Client: My target is Golgin candidate 2 from maize. Where does my minibinder sit on it?

Target sequence: MFQASELQTSMIETLEAVEIEKQRHHNTRMEALARLARLEVTNGELAKSLAREQWELEVQVDQVAQLREEVELKKLAQDKYRRKLTKIQKTSAPPVDEVSNQLTFA

Starting binder: SEEELEEIQERIEELFDAIEDLLEAAGEVIAQAPKMPPKEAIERLKAIVERTRDLLAELEEALAQL

Consultant: Its two helices lie along a helical stretch of the target, from E53 to R82. The target's V61, V64, L67 and V71 form a hydrophobic strip, flanked by polar residues such as Q60, Q63, K74, K75 and Q78. The structures are computed rather than measured, so every effect on binding is a prediction.

Client: With the starting design as the incumbent, what does the binder variant Q9W/I30W do?

Consultant: It is predicted to bind far worse. Binder Q9 only grazes target R82, while I30 rests against target V61 and V64. With both tryptophans, no reliable pose emerges. Their bulk may be responsible, but neither replacement is isolated.

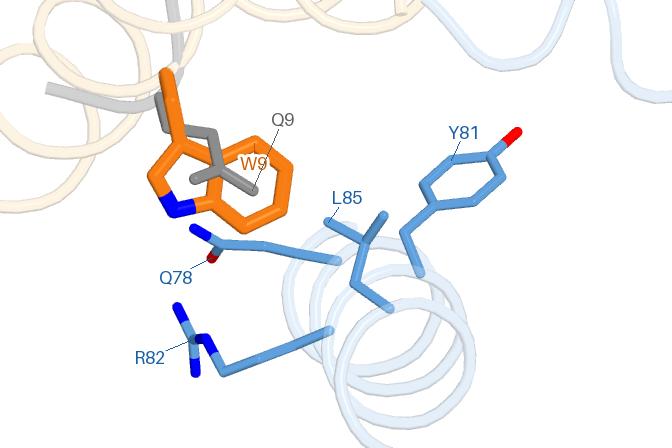
Q9W beside target Q78, Y81, R82 and L85, with the old side chain gray, the new one orange and target residues blue. Each close-up shows one of several predicted models, with close polar atoms joined by dashes; the discussion ignores those that don't recur across predictions.

Client: What about L23I/K46Y?

Consultant: Predicted binding is weaker. Binder L23 meets target L67 and R68, with a backbone hydrogen bond to R68, and binder K46 lies against target Q60. The variant cannot be placed confidently, so the cause is unclear.

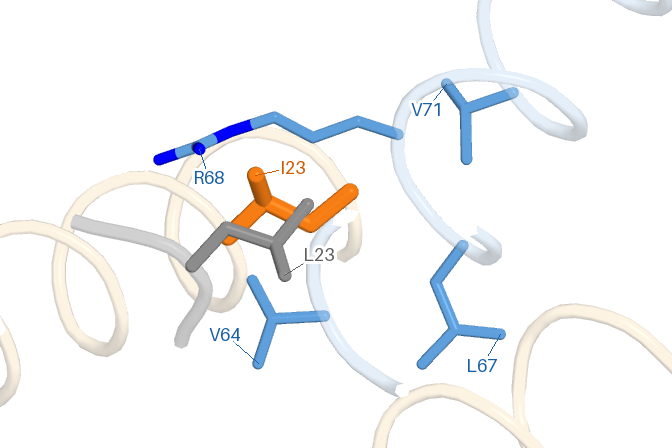
L23I with target V64, L67, R68 and V71.

Client: And R11E/R53K?

Consultant: Predicted binding is about the same, so the incumbent stays. Binder position 11 makes no lasting contact either way. Lysine at 53 keeps arginine's hydrogen bond to target Q63 and its contact with L67, although binder P38 loses touch with target E53.

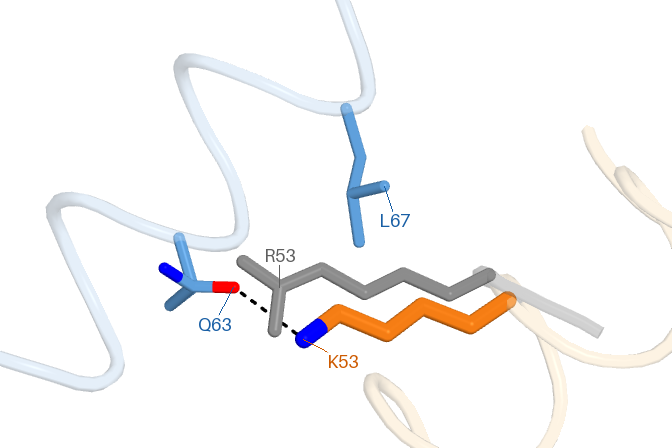
R53K with target Q63 and L67.

Client: How does E13Q/A26V fare?

Consultant: It is expected to be a much weaker binder, with no dependable pose. Binder E13 only brushes target R82, whereas A26 sits against target V64. Valine may crowd that spot, though the lost charge could also matter.

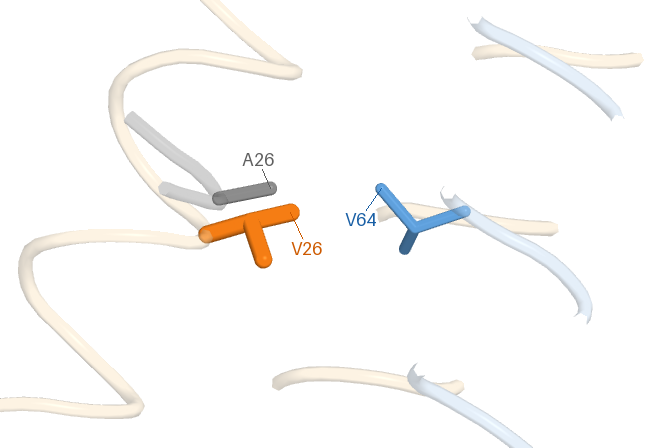
A26V with target V64.

Client: What happens with I30W/I42Y?

Consultant: Predicted binding is far weaker. Binder I30 covers target V61 and V64, and binder I42 lies against target E53, E56 and L57. The aromatic pair yields no trustworthy pose. I30W again comes under suspicion, but is never seen alone.

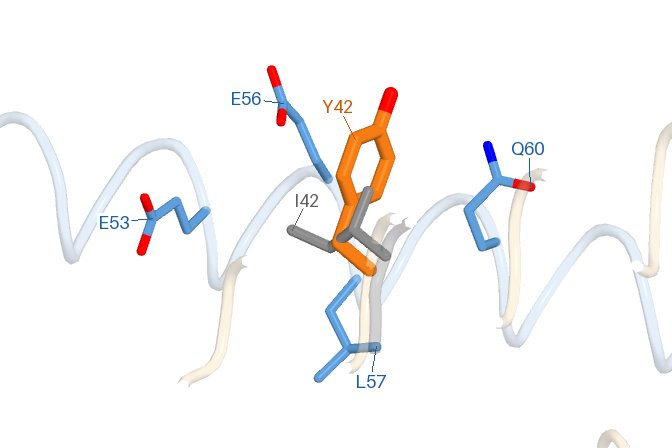
I42Y with target E53, E56, L57 and Q60.

Client: And L45Y/R53Y?

Consultant: That variant is predicted to bind much more weakly. In the incumbent, L45 touches target Q60, and R53 engages target Q63 and L67. The rigid rings may fit poorly, but there is no reliable pose to confirm it.

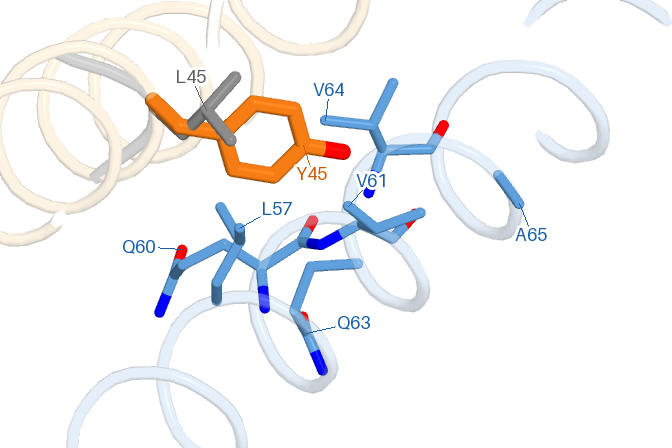
L45Y laid onto the earlier design's pose, with target L57, Q60, V61, Q63 and V64.

Client: What does E20D do?

Consultant: It is predicted to bind better and becomes the incumbent. Either acid forms a salt bridge with target K75, and binder L63 loses its packing against target Q78. The shorter aspartate may give up less freedom on pairing, but the contacts alone don't explain the gain.

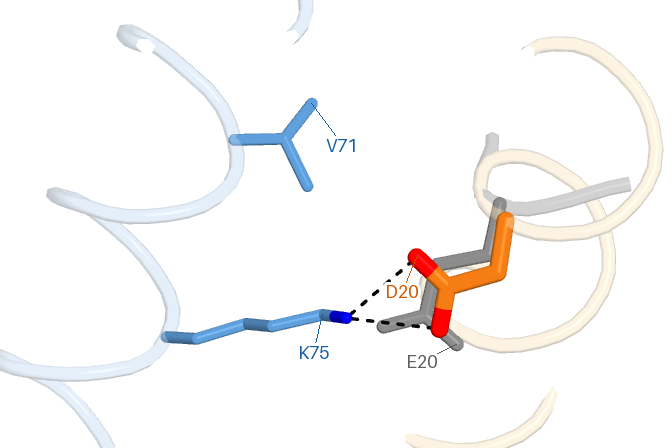
E20D with target V71 and K75.

Client: With D20 in place, what about V49K?

Consultant: Predicted binding hardly changes, so valine stays. Lysine keeps valine's contacts with target Q63 and L67, reaches V64, and hydrogen-bonds to Q60 and Q63. Binder K39 and K46 gain salt bridges to target E53 and E56, respectively. Losses may offset this: binder L23 leaves target L67, and binder R53 loses its bond to target Q63.

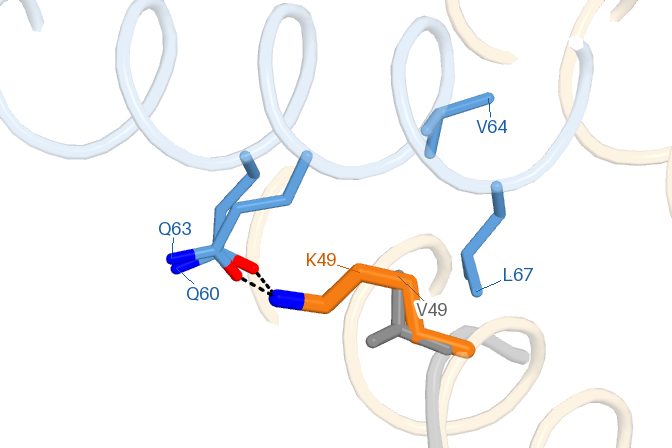
V49K with target Q60, Q63, V64 and L67.

Client: How about L45Y/T52W?

Consultant: It is predicted to bind far worse. Binder L45 and T52 rest on target Q60 and L67, respectively, and their replacements leave the pose uncertain. Both variants containing L45Y suggest limited room, though each carries another large aromatic.

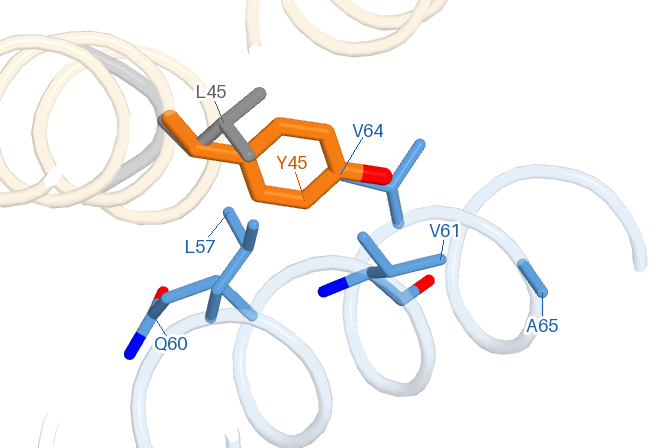
L45Y laid onto the earlier design's pose, with target L57, Q60, V61 and V64.

Client: And V49I/T52I?

Consultant: This variant is predicted to bind more tightly, and both replacements join D20 in the incumbent. Binder position 49 trades target Q63 for Q60 and V64 while keeping L67. Binder position 52 also stays on target L67, which binder L23 and R53 now leave. Extra hydrophobic surface plausibly suits the strip, but the credit belongs to the pair.

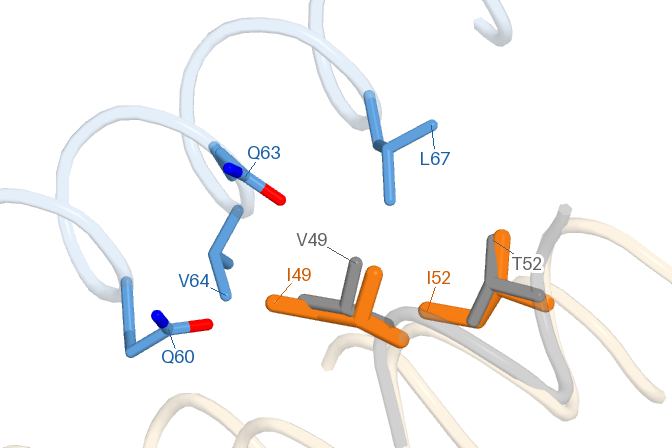
V49I/T52I with target Q60, Q63, V64 and L67.

Client: What comes of L23K/E60M?

Consultant: It is predicted to bind about as well, in a different pose, and is not kept. Binder position 23 moves from target R68 and V71 to V61. Binder position 60 exchanges a salt bridge with target K74 for contact with L67. This says little about either replacement in the incumbent's pose.

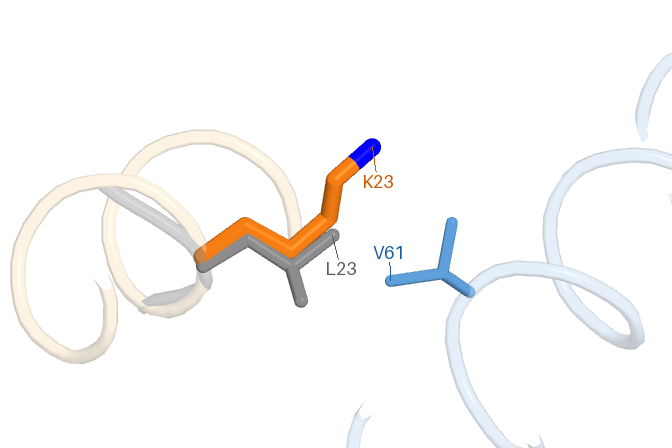
L23K with target V61, the old binder laid onto the new pose.

Client: What about A26M?

Consultant: Predicted binding is much weaker, and no convincing pose remains. This time binder position 26 is isolated. Alanine's methyl group sits against target V64, probably with little room to spare, which also fits the earlier valine variant.

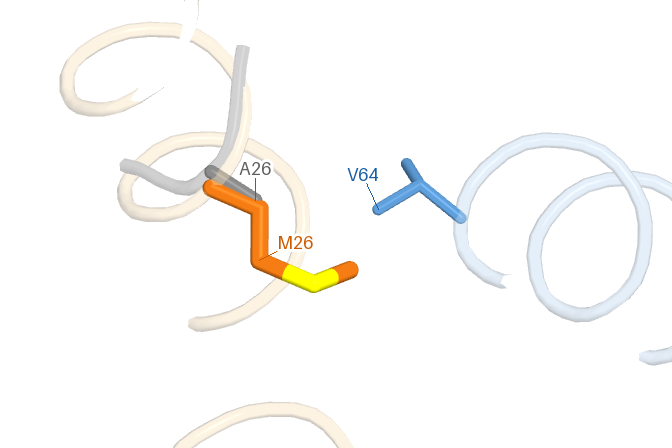
A26M with target V64.

Client: And I42N/L56I?

Consultant: Predicted binding is essentially unchanged, and the incumbent stands. Asparagine keeps isoleucine's contacts with target E56 and L57, and hydrogen-bonds to E53 and to the backbone of E53 and L57. Binder position 56 shifts from target K74 to V71. Perhaps offsetting the new bonds, binder L23 loses target V71, and binder E60 nears the like-charged target E70.

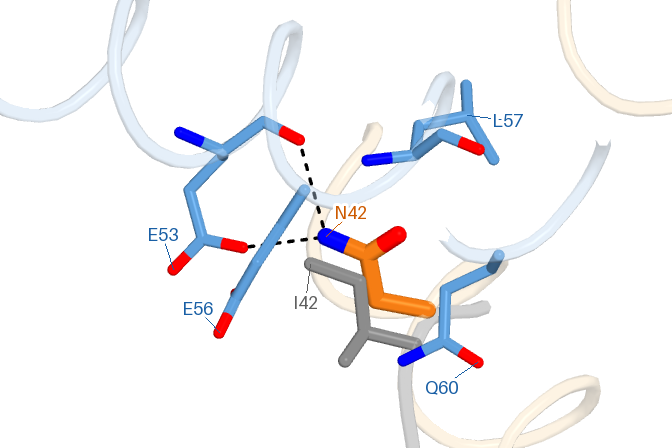
I42N with target E53, E56, L57 and Q60.

Client: How does F16V/I49L do?

Consultant: It is expected to be a far weaker binder. Binder F16 spans target V71, K74, K75 and Q78, while binder I49 meets target Q60, V64 and L67. With no credible pose, the lost ring and the altered branching both remain possible causes.

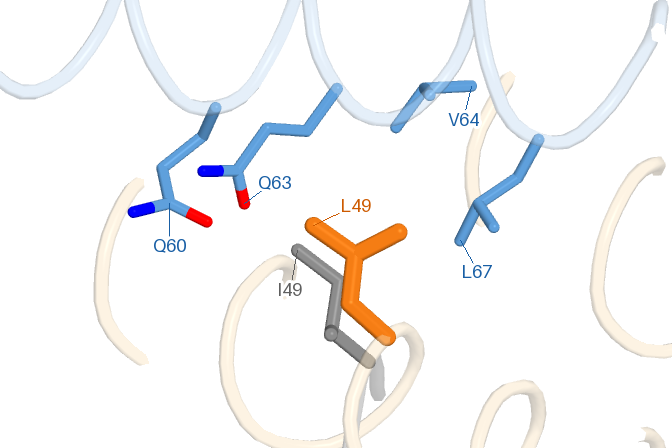
I49L with target Q60, Q63, V64 and L67.

Client: What about D20E/I49H?

Consultant: It is predicted to bind much worse, with no settled pose. D20E undoes the earlier gain opposite target K75, but glutamate formed that salt bridge in the starting design. Histidine therefore probably contributes, its polar ring perhaps fitting target V64 and L67 less well than isoleucine.

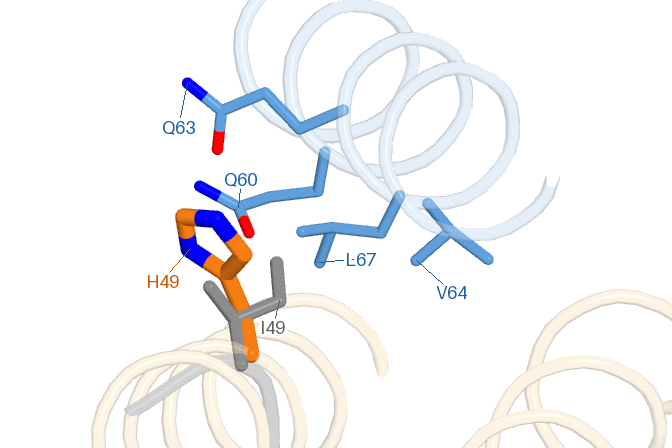
I49H with target Q60, Q63, V64 and L67.

Client: And F16D/L63M?

Consultant: Predicted binding is stronger, making this the incumbent. Binder position 16 gives up broad contact with target V71, K74, K75 and Q78 for a hydrogen bond to Q78. Binder M63 settles against that same glutamine, which leucine only skimmed. Binder L59 gains contact with target K74, while binder E13 loses a salt bridge to target R82. Better engagement of target Q78 may explain the result, though neither replacement is isolated.

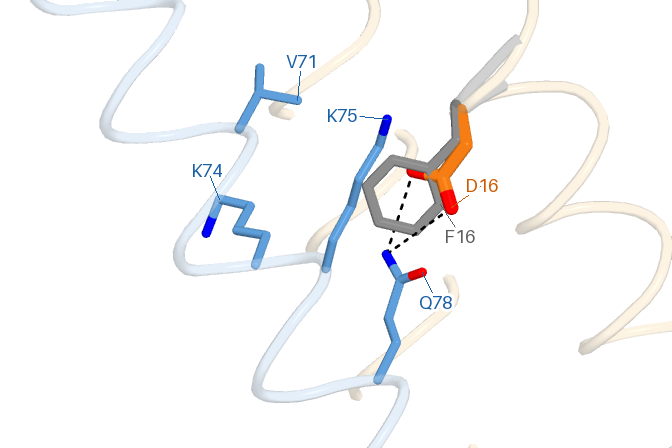
F16D with target V71, K74, K75 and Q78.

Client: Which design is best overall?

Consultant: The one carrying F16D/E20D/V49I/T52I/L63M. It is predicted to bind far better than the start, with moderate confidence in the modelled interface.

Final binder: SEEELEEIQERIEELDDAIDDLLEAAGEVIAQAPKMPPKEAIERLKAIIERIRDLLAELEEAMAQL

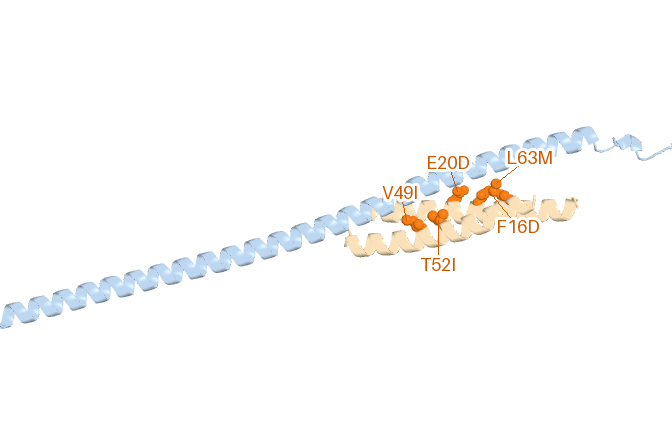
The final complex, with the target pale blue, the binder pale orange and the side chains of F16D/E20D/V49I/T52I/L63M as orange spheres.

Client: What does this target want from a binder?

Consultant: The predictions favor aliphatic side chains along the target's hydrophobic strip: binder I19, L23, I30, I49 and I52, with a small alanine at 26. Around it, they favor polar partners: binder D20 for target K75, and binder D16, together with the packing of M63, for target Q78. The binder also keeps R53 bonded to target Q63 and E60 paired with target K74. Lysine at binder 49 or 53 and asparagine at 42 appear tolerated, without a clear gain.

The predictions argue against enlarging binder position 26. Less certainly, because those replacements come in pairs, they disfavor large aromatics at binder 30 and 45, and leucine or histidine at 49.